# Substitutions in a minibinder against a terminase small subunit

The surface covered by the starting binder combined a proline-rich loop, the helix that follows it, and an acidic helical stretch ending in a tyrosine-bearing loop. It belongs to the terminase small subunit from Thermodesulfobacteriota, and the sequence used may be only one domain of that protein. The binder had 92 residues in three helices.

Target: MTDQTAATQGYYRHIGPPKNMKDGLCNFVQMIINAADAGNASEAMYLAVDLLDDLRNGTYDGAMGISAASAKSNLERQMEKDRAEATETARQEYIKGVQHGMEHKRREILLALGLEA

Starting binder: MSEEEIEKHKEESFRLFYEKLLPPWLAARKKFFADPESLSLEELREIKKEAAKALAFARGIVFLPPGGKEQMKEMKKLIKLVNEQIAKKEAQ

Structure prediction before any mutation:
Amino acid sequence: MTDQTAATQGYYRHIGPPKNMKDGLCNFVQMIINAADAGNASEAMYLAVDLLDDLRNGTYDGAMGISAASAKSNLERQMEKDRAEATETARQEYIKGVQHGMEHKRREILLALGLEA
Amino acid sequence: MSEEEIEKHKEESFRLFYEKLLPPWLAARKKFFADPESLSLEELREIKKEAAKALAFARGIVFLPPGGKEQMKEMKKLIKLVNEQIAKKEAQ
């Protein structure tokens, strides 16, 4: 879902403004974890792939005090876990979203017709 | 998280982007594009370091202001160009 307010409450929990480069990357990894935990596996994988591309391209080489190889390996493991959980979670969240949307629409129609208490 | 808490977080995120992230990034960008061929390896590495810091910082901002994603793309582009220039000078 692209609604910024709803997505923010689910995906960005426990993330404060970053203070420096390391904190920024840690926040980004936390965003990946939060997206997976909220059942939005597509978003988690999208974010993880974006960061992995930068690590592979040497974007941060020489600029960080941590090993890029270790960060890359850890990210790859998390992506594999997120992909597996994401497939099942995304299917379930899609089903829930369709059901919720139909129930909301039904209620709107009934209220408009004066039939809903 | 309440709507008030979200709005406060947005305000702080925008403040960090404009006050902390953007100035050193734009300075590095300006320095590189003024004359890329004239820069020493040390200067190129410093420019890369500043752009990489800005990009990592931006990745951690939950609520990017309008144009923020475009700036992140520009940071990646600059880092790629700086890496190419470093490779040229190391091959000499």

All structures and outcomes here came from structure prediction, and none was confirmed by experiment. Each mutant was compared with its parent, the best design up to that point. Substitutions always refer to the binder.

## 1. K49N + A56D

Both positions lay in helix 2, where K49 grazed target A63 and A56 rested against target M21 and L25. The calculation disfavored the pair, and the mutant had no reliable pose. A carboxylate between two hydrophobic side chains is a plausible cause, although the substitutions were not separated.

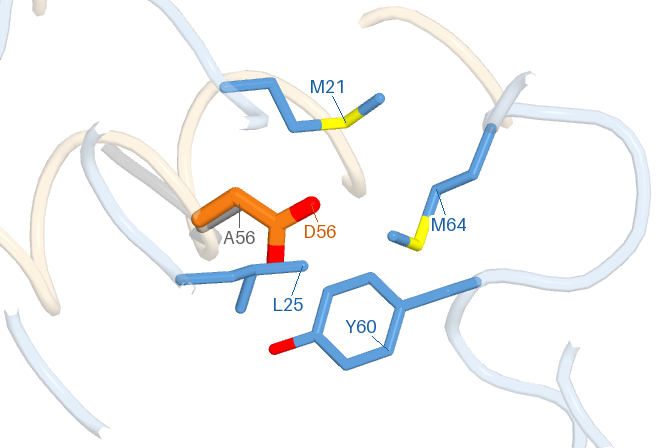
A56D overlaid on the parent's pose near target M21, L25, Y60 and M64, with the old side chain gray, the new one orange and target residues blue. Each close-up shows one of several predicted models, with close polar atoms joined by dashes; the text goes by what most predictions agree on, which may be fewer bonds.

## 2. K20P

K20, in helix 1, made no consistent contact with the target. By the model, the mutant was about as likely to bind as the parent, which was retained. The pose shifted, perhaps because proline disturbs a helix, but the new residue also stayed clear of the target.

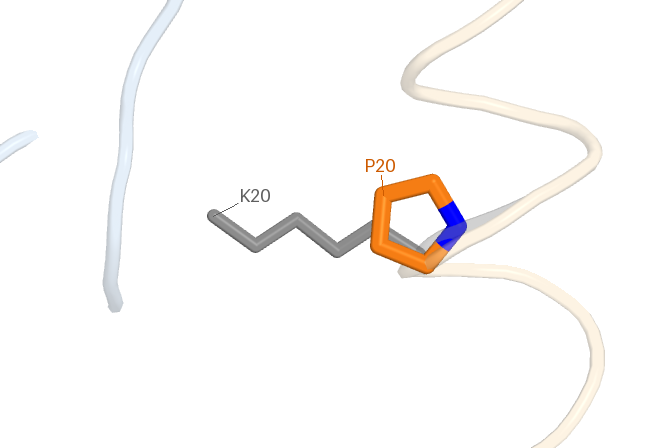
K20P, with no target residue near enough to be drawn.

## 3. L55V

L55, in helix 2, leaned on target Y60. The calculation was indifferent to this substitution, and leucine stayed. Valine touched target T59 as well as Y60, and neighboring binder residues gained packing. However, binder K48 lost its hydrogen bonds and binder K76 its salt bridge to target D50, so gains and losses may have cancelled.

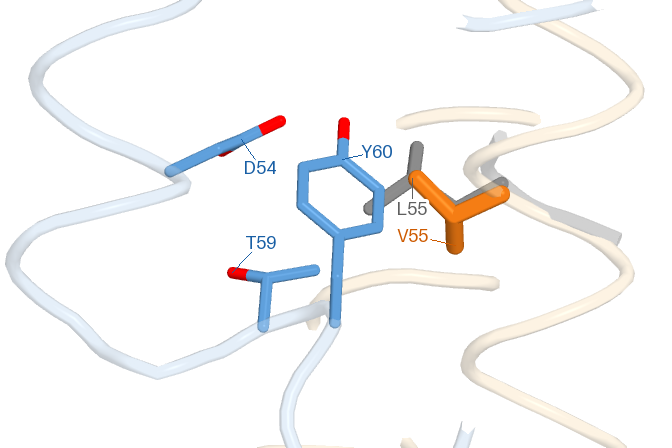
L55V beside target D54, T59 and Y60.

## 4. A56W + N83H

A56 sat against target M21 and L25, while N83, in helix 3, only brushed target N57 and G58. This mutant was less likely to bind, by the model, and could not be placed with confidence. An indole may be too large for the alanine's space, though the histidine could have contributed.

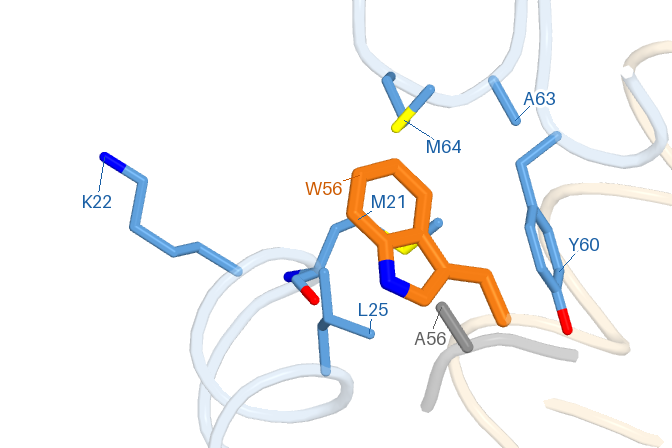
A56W among target M21, K22, L25, Y60, A63 and M64.

## 5. W25Y

W25, in helix 1, had no stable partner on the target. The calculation favored tyrosine, and this mutant became the parent. The tyrosine had no stable partner either, so the contacts do not explain the gain.

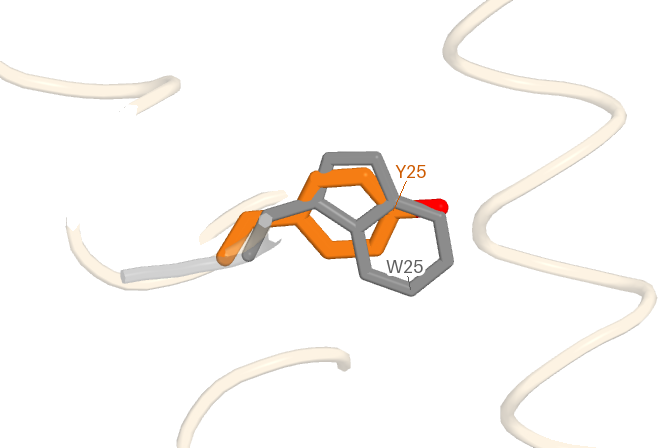
W25Y, with no target residue within drawing distance.

## 6. A56V + I79F

A56 contacted target M21 and L25, and I79, in helix 3, lay against target T59. Together the substitutions were strongly disfavored by the calculation, and no dependable pose emerged. Both added bulk at existing contacts, and the β-branched valine is also a poorer helix former than alanine. Either could have been responsible.

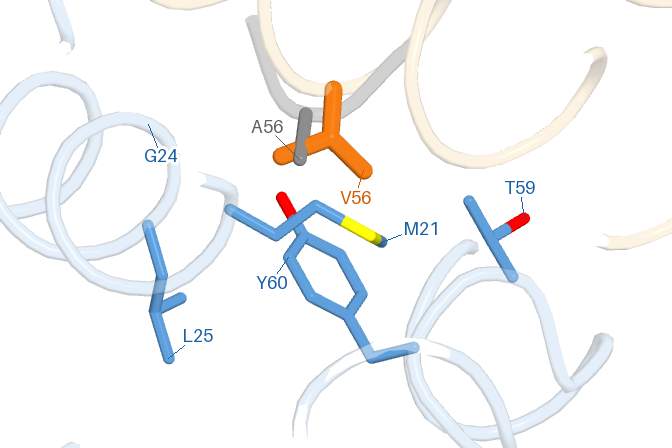
A56V near target M21, G24, L25, T59 and Y60.

## 7. A52K

A52, one helical turn from A56, lightly touched target M21, T59, Y60 and A63. With lysine there, the binder was far less likely to bind, by the model. Its placement became uncertain, suggesting that the four surrounding residues left little room for a long side chain.

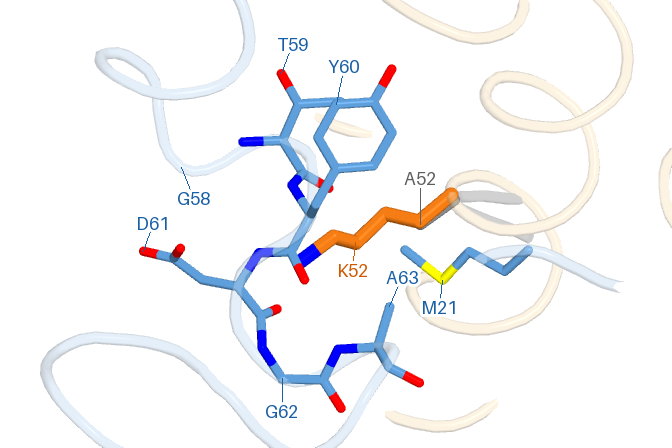
A52K overlaid on the parent's pose near target M21, T59, Y60 and A63.

## 8. A56L

This time the alanine facing target M21 and L25 was replaced on its own. The calculation disfavored the mutant. Leucine kept both contacts and reached target Y60, and binder H9 gained packing on target G16 and P17, but binder K48 lost its hydrogen bond to target D61. Since leucine suits both helices and greasy surfaces, size was the likely problem.

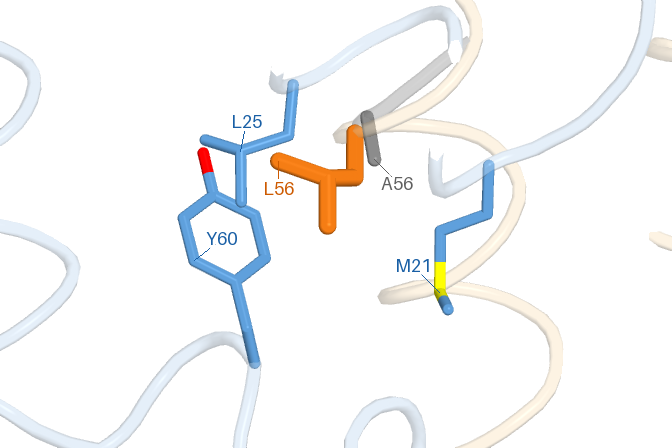
A56L against target M21, L25 and Y60.

## 9. A52L

Leucine replaced the alanine that skimmed target M21, T59, Y60 and A63. The model made binding much less likely and gave no trustworthy pose. An uncharged residue had now fared as poorly as lysine, pointing to crowding more than charge.

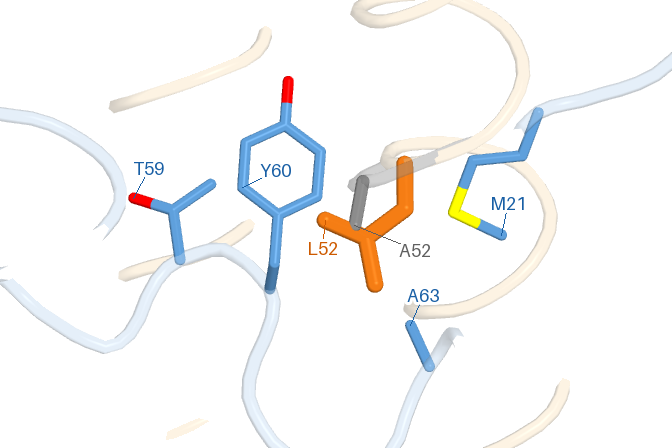
A52L beside target M21, T59, Y60 and A63.

## 10. E12P + A56F

E12, in helix 1, made only glancing contact with target P17, and A56 still faced target M21 and L25. The combination was heavily disfavored by the calculation, with no convincing placement. Proline could have disrupted helix 1 and phenylalanine could have crowded the interface, but their effects cannot be told apart.

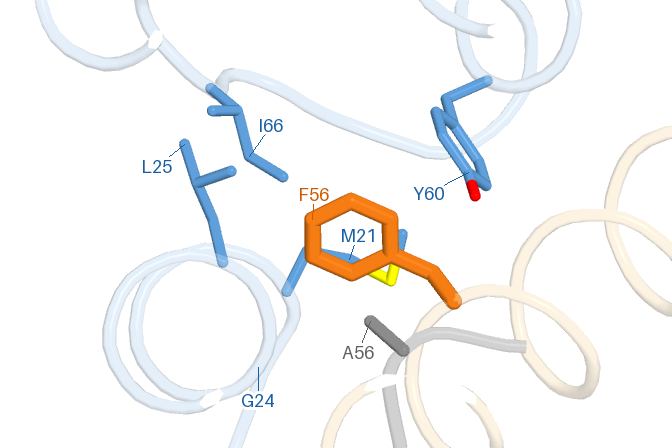
A56F among target M21, G24, L25, Y60 and I66.

## 11. F57M

F57, in helix 2, lay on target P18 and K19. By the model, this mutant was more likely to bind, and it was carried forward. Methionine preserved both contacts and added target N20. Its flexible chain probably followed the loop better than a rigid ring could.

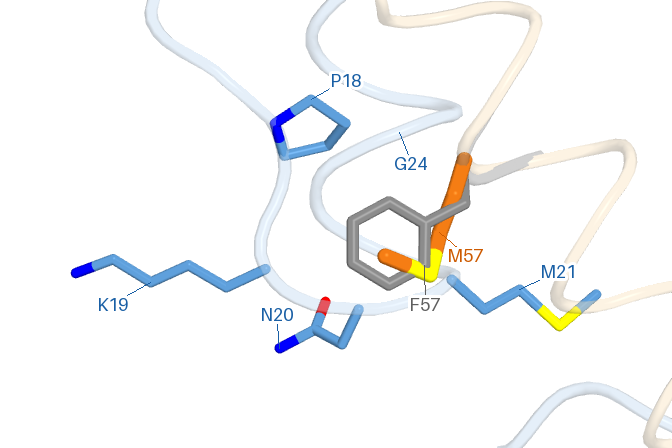
F57M alongside target P18, K19, N20, M21 and G24.

## 12. I61L

I61, in the loop after helix 2, touched target P18. The calculation rated the mutant level with the parent, so isoleucine remained. Leucine made the same contact, as might be expected of an isomer. Binder N83 gained a hydrogen bond to the backbone of target G58, while binder R59 lost packing on target D50.

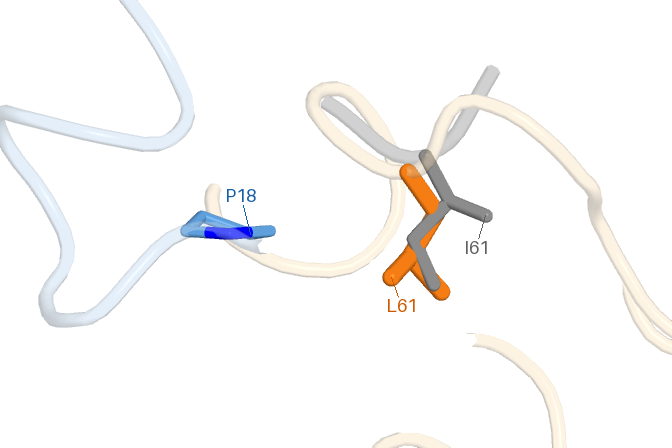
I61L next to target P18.

## 13. L55N

The leucine resting on target Y60 was exchanged for a smaller, polar residue. The calculation favored the mutant, making it the new parent. Asparagine hydrogen-bonded to Y60, and the pose shifted so that binder A56 also met that tyrosine, although binder R59 and K76 lost some contacts with target D50. As valine had been neutral, the benefit probably came from the amide and the new seating more than from smaller size.

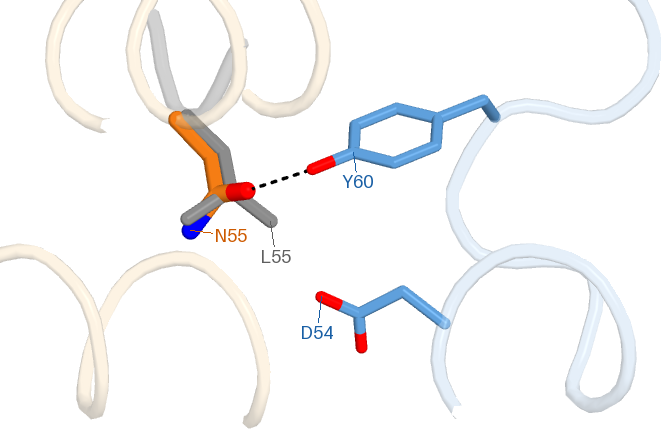
L55N near target D54 and Y60, with the old binder overlaid on the new pose.

## 14. K49V + A56D

In this parent, K49 lay against target A63, and A56 against target M21, L25 and Y60. The mutant was much less likely to bind, by the model, and lacked a credible pose. Burying an aspartate was again a reasonable suspect, but position 49 had again changed with it.

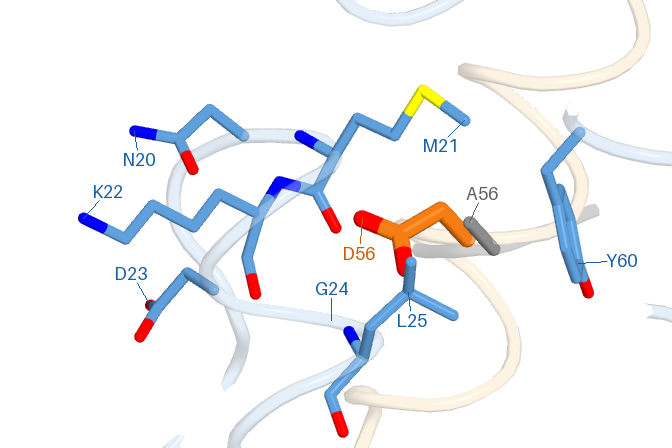
A56D overlaid on the parent's pose near target M21, G24, L25 and Y60.

## 15. K20P

K20 still had no lasting contact with the target. In this background, proline was disfavored by the calculation. It touched nothing consistently, but the pose moved: binder M1 and I6 left target R13, and binder H9 lost its hydrogen bond to target I15. Binder F17 and F63 gained packing on target P17 and Y12, respectively. A disturbance of helix 1, tolerated earlier, may have cost more once these N-terminal contacts were at stake.

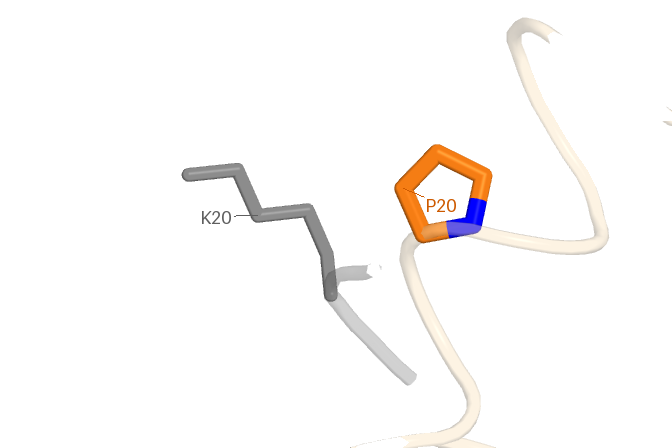
K20P, with no target residue close enough to appear.

## 16. E50M + F63Y

E50, in helix 2, had no regular target partner, while F63, in the following loop, touched target A7. The model judged the mutant more likely to bind, and both substitutions were kept. The methionine brushed target M79 and R83, and the tyrosine grazed target R13. Binder P23 and E43 gained packing on target T87 and L75, respectively, while binder I6 left R13. Closer engagement of the target's C-terminal helix may explain the gain, but neither substitution can be credited alone.

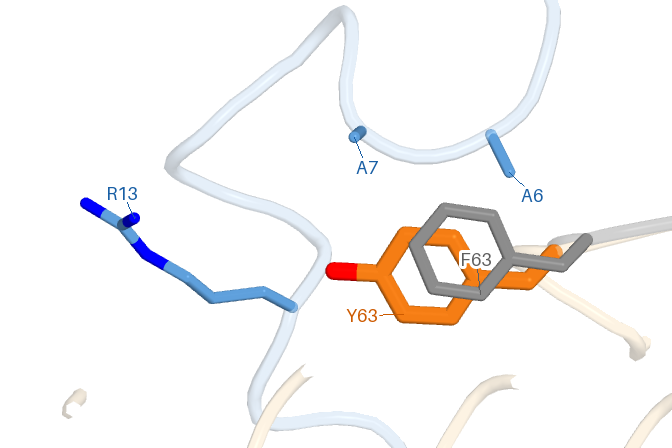
F63Y near target A6, A7 and R13.

## 17. K48L

K48, in helix 2, donated hydrogen bonds to the backbone of target G58 and D61. Leucine made binding less likely, by the model. It packed against target G62 but could not replace those bonds. Despite added packing nearby, binder P23, L26 and A27 also lost contact with the target's C-terminal helix, suggesting that the lysine helped hold the wider pose.

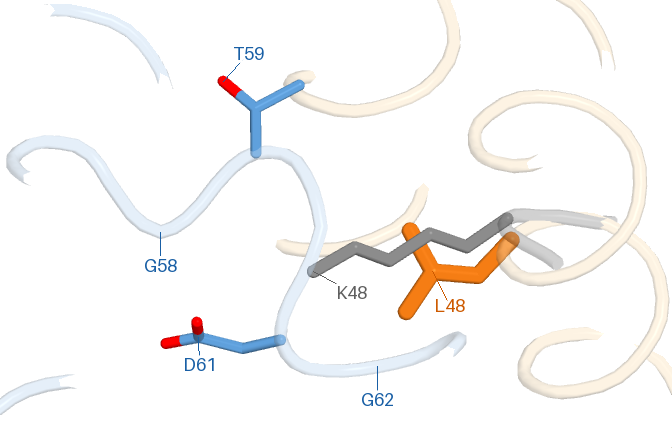
K48L beside target G58, T59, D61 and G62.

## 18. I79Y

I79 rested on target T59. The calculation strongly disfavored tyrosine here. It packed on target G58 and T59 and hydrogen-bonded to their backbone, but the pose shifted. Although some contacts formed elsewhere, binder H9 lost its bond to target I15, and binder P23 and L26 left target T87 and A86. The larger ring probably made its local contacts at the expense of the overall fit.

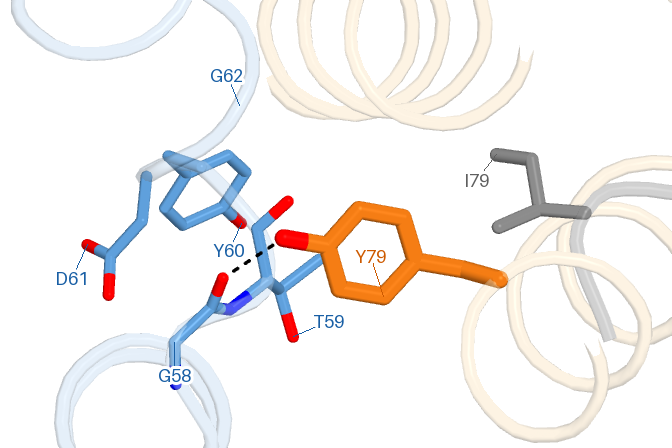
I79Y against target G58, T59, Y60, D61 and G62.

## 19. A52L

A52 remained in light contact with target M21, T59, Y60 and A63. By the model, the mutant was far less likely to bind. Leucine did pack on target Y60 and A63, but binder A56 lost Y60, binder K48 lost its bond to target G58, and binder K31 left target L75. The added bulk seemed to wedge the surfaces apart.

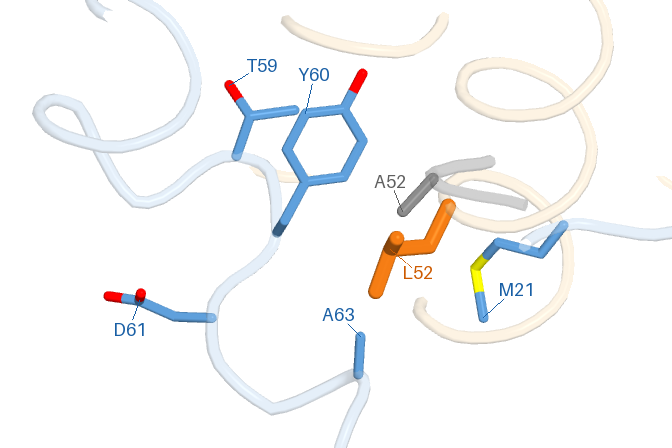
A52L among target M21, T59, Y60, D61 and A63.

## What the predictions favored on this target

The best design was mutant 16, carrying W25Y + E50M + L55N + F57M + F63Y. The calculation favored it over the start by a large margin and modelled its interface with confidence.

Final binder: MSEEEIEKHKEESFRLFYEKLLPPYLAARKKFFADPESLSLEELREIKKMAAKANAMARGIVYLPPGGKEQMKEMKKLIKLVNEQIAKKEAQ

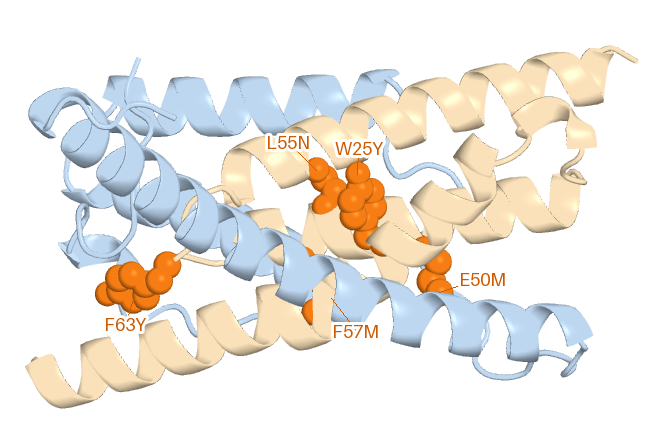
The final complex, with the target pale blue, the binder pale orange and side chains that differ from the start as orange spheres.

Helix 2 carried the center of the modelled interface. The predictions favored alanine at binder positions 52 and 56, facing target M21 and Y60, and a flexible methionine at 57 along target P18 to N20. They preferred polar partners around them: asparagine at 55 for target Y60, and lysine at 48 for the backbone of target G58 and D61. At 79, isoleucine suited target T59, and at 61 either isoleucine or leucine served for target P18.

Other contacts were never varied directly. Binder R59 formed salt bridges with target D50 and D54, binder K76 with D54, and binder V62 packed on target Y12, I15 and M31. Helix 1 reached the target's C-terminal helix through hydrophobic packing and a salt bridge from binder K30 to target E85.

The predictions argued against larger side chains at binder positions 52 and 56, an aromatic ring at 79, loss of the amine at 48, and proline at 20 in the later background. Extra local contacts did not help when they came at the cost of the close fit across the rest of the surface.